Designing a minibinder for a Treponema YhcH/YjgK/YiaL family protein

A protein surface rich in polar and charged side chains is already well served by water, and a binder has to replace the interactions that it displaces. This was the problem posed by a YhcH/YjgK/YiaL family protein from Treponema, where the site spanned strands and loops carrying acids, bases, many serines and threonines, and a few hydrophobic groups.

Target sequence: MIIDTIENIEKYAAAFPQLKTVAAVLRSGKAETAMTGSYTTDDASVRYSVSEYQTRTKGTKGYETHRHAADVQFIVSGEEIIDVCENTGMKAQSEYDAESDIQFFDGELATTYIAKPGKFIVLFPGEGHEPCISAKNPETVRKIVFKLAM

Starting minibinder, 74 residues: MRIIRAKNAEEAAEELARVLREIFPDKKVTVKAMPLRRGPTILLIRIGGESLSIDADDPRPRTLGGVPVRIEEV

Predicted starting complex, target first:
Amino acid sequence: MIIDTIENIEKYAAAFPQLKTVAAVLRSGKAETAMTGSYTTDDASVRYSVSEYQTRTKGTKGYETHRHAADVQFIVSGEEIIDVCENTGMKAQSEYDAESDIQFFDGELATTYIAKPGKFIVLFPGEGHEPCISAKNPETVRKIVFKLAM
Amino acid sequence: MRIIRAKNAEEAAEELARVLREIFPDKKVTVKAMPLRRGPTILLIRIGGESLSIDADDPRPRTLGGVPVRIEEV
Repeated sequence: MIIDTIENIEKYAAAFPQLKTVAAVLRSGKAETAMTGSYTTDDASVRYSVSEYQTRTKGTKGYETHRHAADVQFIVSGEEIIDVCENTGMKAQSEYDAESDIQFFDGELATTYIAKPGKFIVLFPGEGHEPCISAKNPETVRKIVFKLAM
Repeated sequence: MRIIRAKNAEEAAEELARVLREIFPDKKVTVKAMPLRRGPTILLIRIGGESLSIDADDPRPRTLGGVPVRIEEV
């Protein structure tokens, strides 16, 4: 897991070269102003989506994981909580769904991340997270999520 | 608002998929009921390349493609 300000994202690109593509897309302004939907990039291993939704109270489904992608998440407007669970002691809550690349787990809360404009989080394969949680009251969030194939 | 009335999560998934194909006619839509070991069944939704999930028993509306949608057990 990486949490930092957007200005620092390219500092990680030596270890994770796909973050250069992420930074280039963000600098272009294309993702911030795009209609909601899914988009490709010049790098076949990097795609992103733009979404808008109301935040909700923390659910009961547990933490979601991905096997074949890392998430890089950016808030355009609004605020949400993303809970990240401990990497050990996780218990499967569901079967793995290959089409969506999702499996849900029960686990212990390790980190509460307050997602705001100007910050980013990287969630690597196998890192359990629960996004879209209201920080205070339900509010509208506009979010960019990059999927980095790994 | 679109209201989905279903006897169980599998029917809710089928009906939600029909509604979402009307809302997103140019995108591939699938909806799958995913049971959990603990808690309510999840409806796992794919619209084009995007994925999202909702609890099958959550009565609150969710806006999808600008259309409020909710699930109601019959």

All structures and effects on binding were computed, and none was measured. In the starting model, binder M34, L36 and I42 lay against a patch formed by target K61, Q93, S94 and F104. Binder K32 paired with target D97, while binder D58, R60 and R62 gathered around target R56. Each variant was made from the current lead, initially the starting design. Substitutions and unlabelled residues below belong to the binder.

1. In terms of predicted binding, L36M with R37Y left the binder on par with the current lead, and neither was kept. M36 added target S94 and F104 to the leucine's contacts. Y37, in the same loop, retained the backbone hydrogen bond with target Q93 and gained a hydrogen bond to target E95. Elsewhere, R46 and E50 lost some packing, which may have offset these gains.

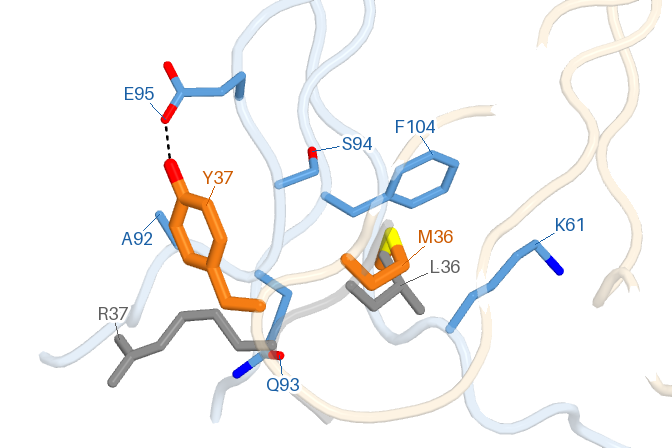
L36M and R37Y beside target K61, A92, Q93, S94, E95 and F104, with old side chains gray, new ones orange and target residues blue. Dashes in these pictures mark polar contacts in a single prediction; the description keeps to bonds found in a majority of the models.

2. Introducing R60A and L64Y gave an improvement in predicted binding, and this variant became the current lead. Loop residue R60 had held a positive charge near target R56, so alanine, which only grazed target Q54, plausibly relieved repulsion. On strand 5, Y64 brushed target T36, where leucine had made no lasting contact. Either substitution could have supplied the gain.

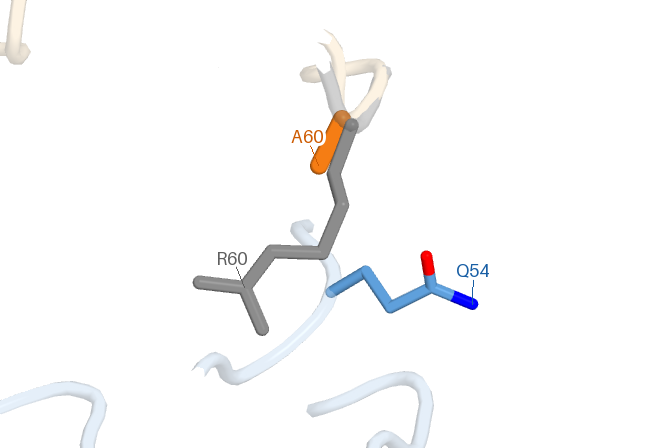
R60A near target Q54, with the old binder laid onto the new pose.

3. Bearing R38K and R62I, the binder was predicted to bind less strongly, and the pair was dropped. K38 preserved the loop's backbone hydrogen bond to target Q93 and its salt bridge with target D106. On strand 5, however, R62 had hydrogen-bonded to target S51 and rested against target Y53, whereas I62 merely skimmed target R56. The pose shifted, and position 62 seemed the likelier cause.

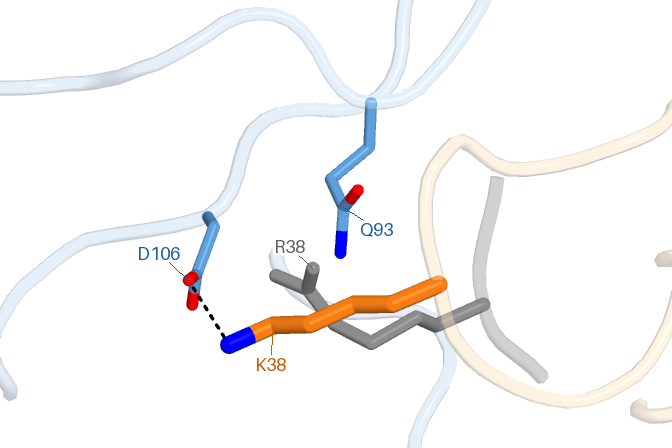
R38K with target Q93 and D106.

4. When R46S and Y64F were introduced, modelled binding weakened, so the current lead stood. On strand 3, the short serine still touched target E99 but lacked arginine's hydrogen bond to that residue's backbone. F64, without the tyrosine hydroxyl, lost the light contact with target T36. Both substitutions removed a polar tip, and their costs could not be separated.

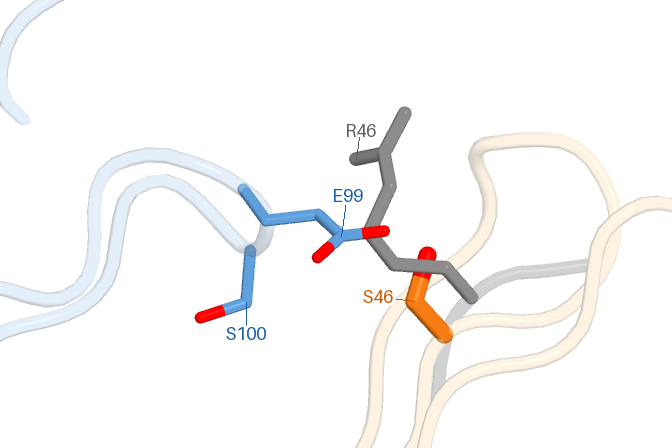
R46S with target E99 and S100.

5. The thing to know about D55I is that it strengthened the predicted interaction, and it was carried forward. This strand 4 aspartate had formed salt bridges with target R56 and K61; isoleucine packed against the same residues. S53 also gained hydrogen bonds to target K61, and P40 reached target T60. Arginine and lysine have long hydrocarbon stems, and covering these may have been worth more than pairing charges that water could solvate well.

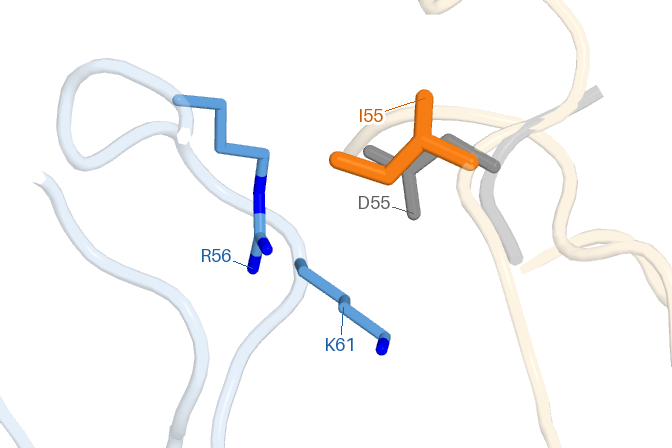
D55I with target R56 and K61.

6. For binding the target, L36F with L44V was predicted to be far inferior to the current lead and was discarded. Loop residue L36 had fitted against target K61, Q93 and F104, and L44 on strand 3 against target D97. The variant could not be placed reliably, so its contacts were unknown. Crowding by the ring and lost reach with valine were both possible.

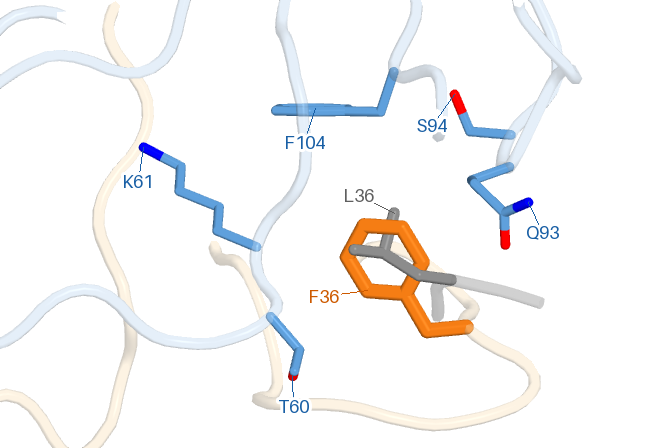
L36F laid onto the earlier design's pose, with target T60, K61, Q93, S94 and F104.

7. Introducing R46M and T63V produced no real shift in computed binding, and neither was retained. M46 gave up the hydrogen bond to the target E99 backbone but lay against target E99 and S100. V63 on strand 5 kept the contact with target T36 and the backbone pairing with target E52, adding packing on the latter. Such pairing needs no side-chain hydroxyl, which may explain why the similarly shaped valine was tolerated.

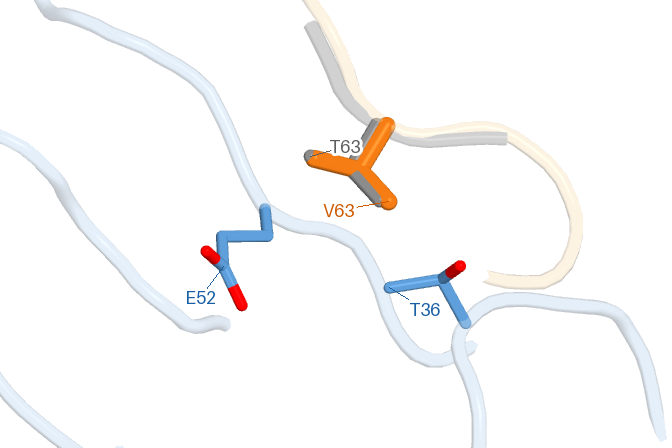
T63V with target T36 and E52.

8. Carrying K32I and R62V, the binder was expected to bind far less strongly and was set aside. On strand 2, the salt bridge from K32 to target D97 gave way to a glancing contact. V62 lost arginine's packing against target Y53 and scarcely reached target R56. Short, neutral side chains apparently could not replace one or both of these long, basic ones.

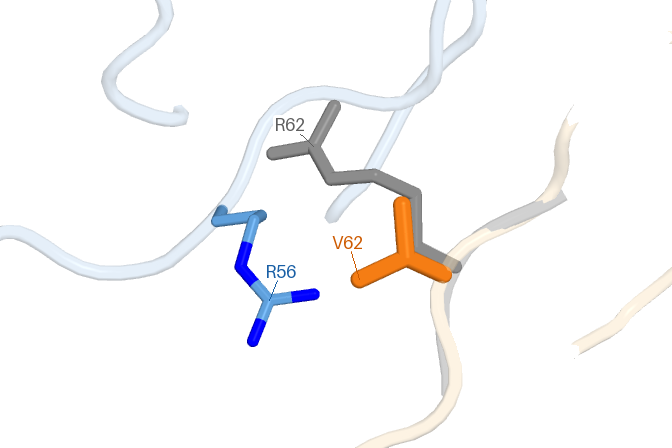
R62V near target R56, with the old binder laid onto the new pose.

9. When S51V was introduced, predicted binding weakened, and serine stayed. Both side chains at this strand 4 position touched target S100, but in the variant P40 lost target T60 and K61, and R46 lost its hydrogen bond to target E99. The branched valine may have disturbed how the wider interface was seated.

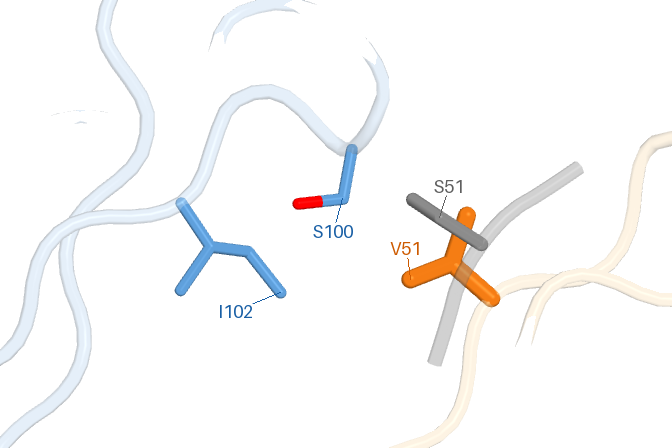
S51V with target S100 and I102.

10. The main point about K32E is that it greatly weakened the modelled interaction, and it was rejected. No dependable arrangement of the complex emerged. Lysine had paired with target D97, so glutamate presumably turned attraction into repulsion. Because it came alone, this substitution showed that position 32 itself mattered.

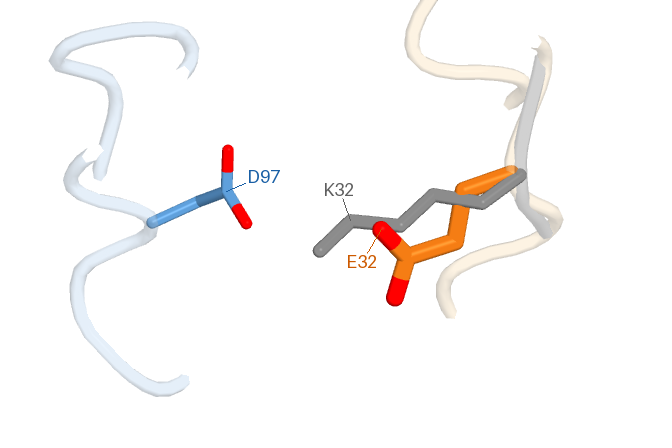
K32E laid onto the earlier design's pose, with target D97.

11. In terms of predicted binding, I47M with D58M made the binder far inferior to the current lead, which was retained. Position 47 on strand 3 still grazed target S38, and loop position 58 still lay against target R56. Elsewhere, E50 lost a salt bridge with target R47 while R37 gained one with target E95. Removing an acid near target R56 may have hurt, but the contacts did not explain so large a decline.

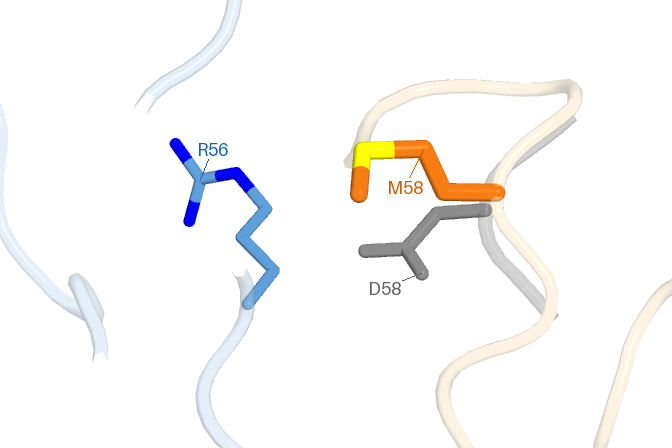
D58M with target R56.

12. Introducing K27W and S53V brought a steep decline in computed binding, and both were dropped. Loop position 27 made only marginal contact with target S38, before and after. On strand 4, V53 exchanged serine's hydrogen bonds to target K61 for packing against target F104, while P61 lost its backbone pairing with target Q54. The lost hydrogen bonds offered a plausible reason, although the tryptophan could not be cleared.

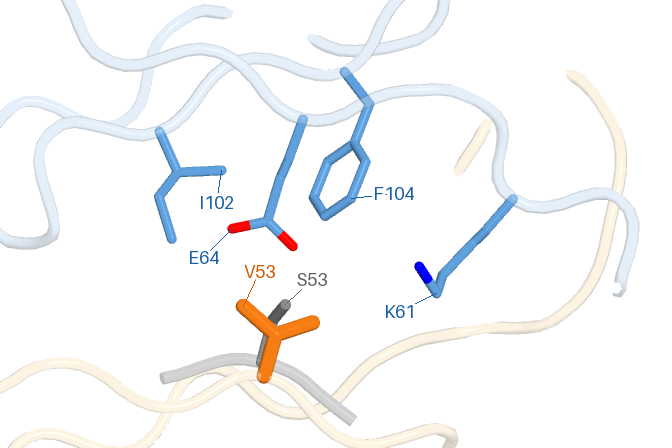
S53V with target K61, E64, I102 and F104.

13. With R46L and S53K, the binder was predicted to bind far less strongly, so neither was adopted. L46 made the same contacts as M46 in variant 7, which cast suspicion on position 53. K53 gained a salt bridge with target E64 and packing against target I102 and F104, but lost the hydrogen bonds to target K61. As with valine, new contacts apparently failed to replace those of the small serine.

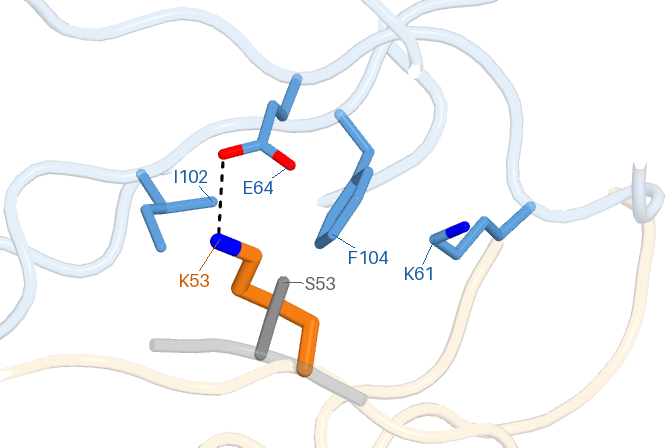
S53K with target K61, E64, I102 and F104.

14. Once G49D and A60Q were introduced, modelled binding improved, and both loop substitutions entered the current lead. Q60 kept alanine's contact with target Q54 and extended to target R56 without bringing a positive charge. D49 lightly touched target R47, where glycine had had no stable partner, although E50 lost its salt bridge to that arginine. Added packing, charge complementarity or both may have helped.

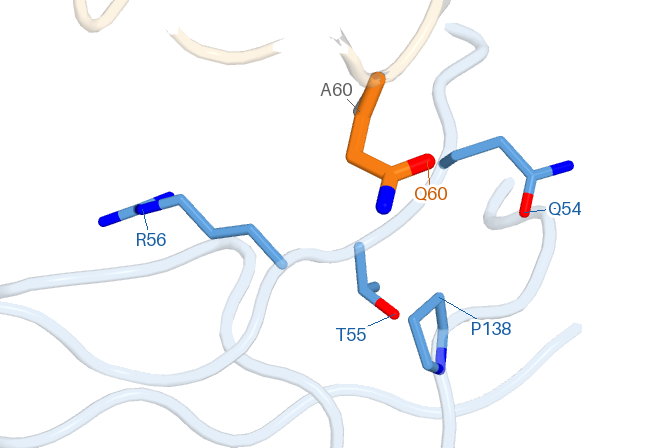
A60Q with target Q54, T55, R56 and P138.

15. The thing to note about E50Y with Q60R is that the pair weakened the predicted interaction and was not kept. On strand 4, Y50 touched target S38 and S49 just as glutamate had. R60 reached target P138 and hydrogen-bonded to the target T55 backbone, but no longer packed against target R56. Removing an acid and adding a base may have suited this arginine-bearing side of the target poorly.

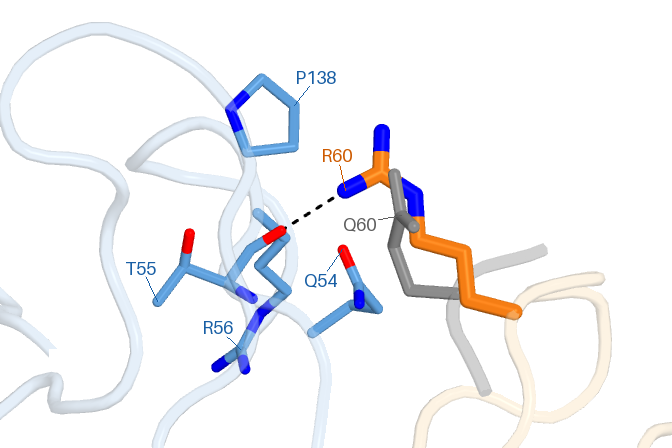
Q60R with target Q54, T55, R56 and P138.

16. As far as computed binding went, R38N left the binder level with the current lead, and arginine remained. Asparagine made the same hydrogen bond to target Q93. That bond came from the binder's backbone, which probably explained why the side chain mattered little.

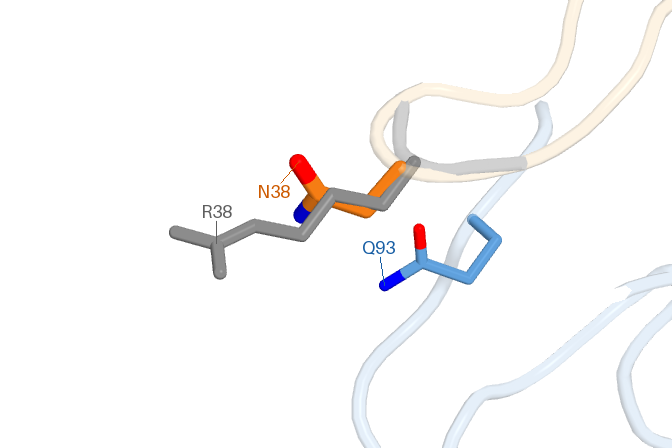
R38N with target Q93.

17. Introducing K32Y and R62F caused a large decline in predicted binding, and the current lead stood. Y32 hardly touched target D97 and could not form a salt bridge, while F62 left target Y53 for a faint contact with target R56. The pose also shifted. Aromatic rings thus seemed no answer at the two positions where aliphatic groups had fared badly in variant 8.

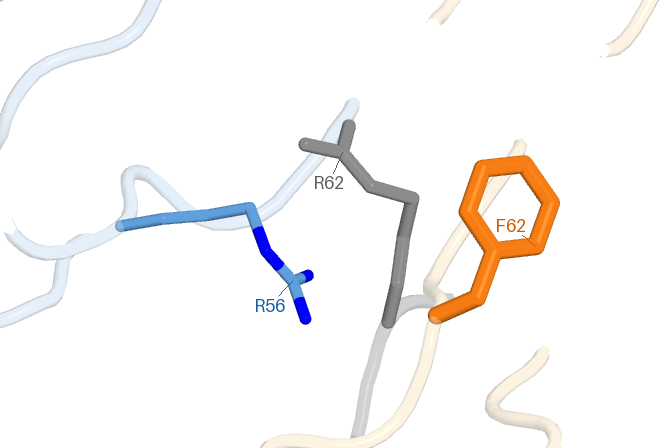
R62F near target R56, with the old binder laid onto the new pose.

18. Bearing Y64V, the binder was expected to bind far less strongly, and tyrosine was kept. Y64 had only brushed target T36, and losing that contact hardly explained the size of the effect. Elsewhere, P40, E50 and I55 lost packing, and R62 came near the like charge of target R56. Tyrosine may therefore have supported the interface indirectly.

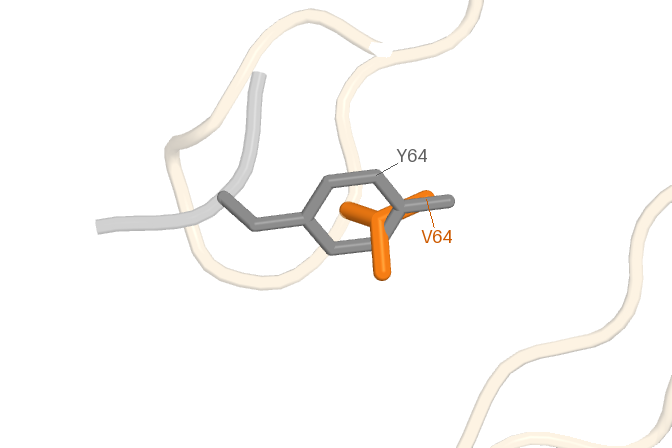
Y64V, with the old binder laid onto the new pose and no target residue close enough to draw.

The best design was variant 14, which differed from the start by G49D, D55I, R60Q and L64Y. It was predicted to bind far better than the starting design, and its interface was modelled with confidence.

Final sequence: MRIIRAKNAEEAAEELARVLREIFPDKKVTVKAMPLRRGPTILLIRIGDESLSIIADDPQPRTYGGVPVRIEEV

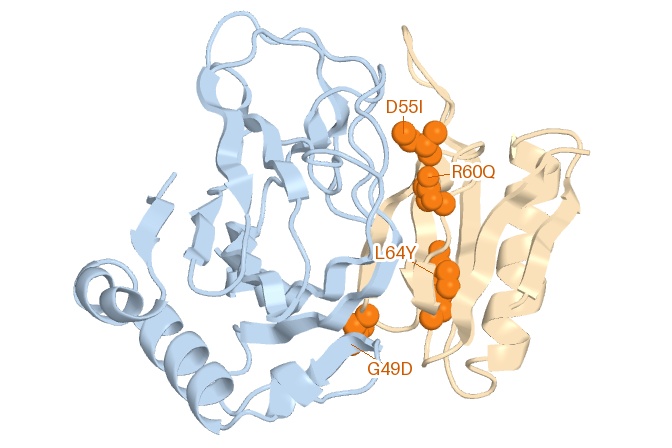
The whole final complex, with the target pale blue, the binder pale orange and side chains that differ from the start as orange spheres.

The predictions favored a binder that combined selected charge pairs with hydrophobic cover. Lysine at 32 met target D97, and M34, L36, I42 and L44 supplied aliphatic packing around target K61, I102 and F104. Beside target R56, isoleucine was preferred to aspartate at 55, and the better designs had neutral alanine or glutamine at 60. Backbone hydrogen bonds from positions 37, 38, 61 and 63 also carried the interface, and the side chains at 37, 38 and 63 appeared to allow some variation.

Single substitutions argued for keeping serine at 51 and tyrosine at 64, and against an acid at 32. Paired substitutions, with less certainty, favored a small polar serine at 53, arginine at 62 against target Y53, and leucines at 36 and 44. The changes to avoid, by these predictions, were adding positive charge at 60, enlarging the strand 4 serines, and stripping acids from around the target's arginines without a compensating gain in packing.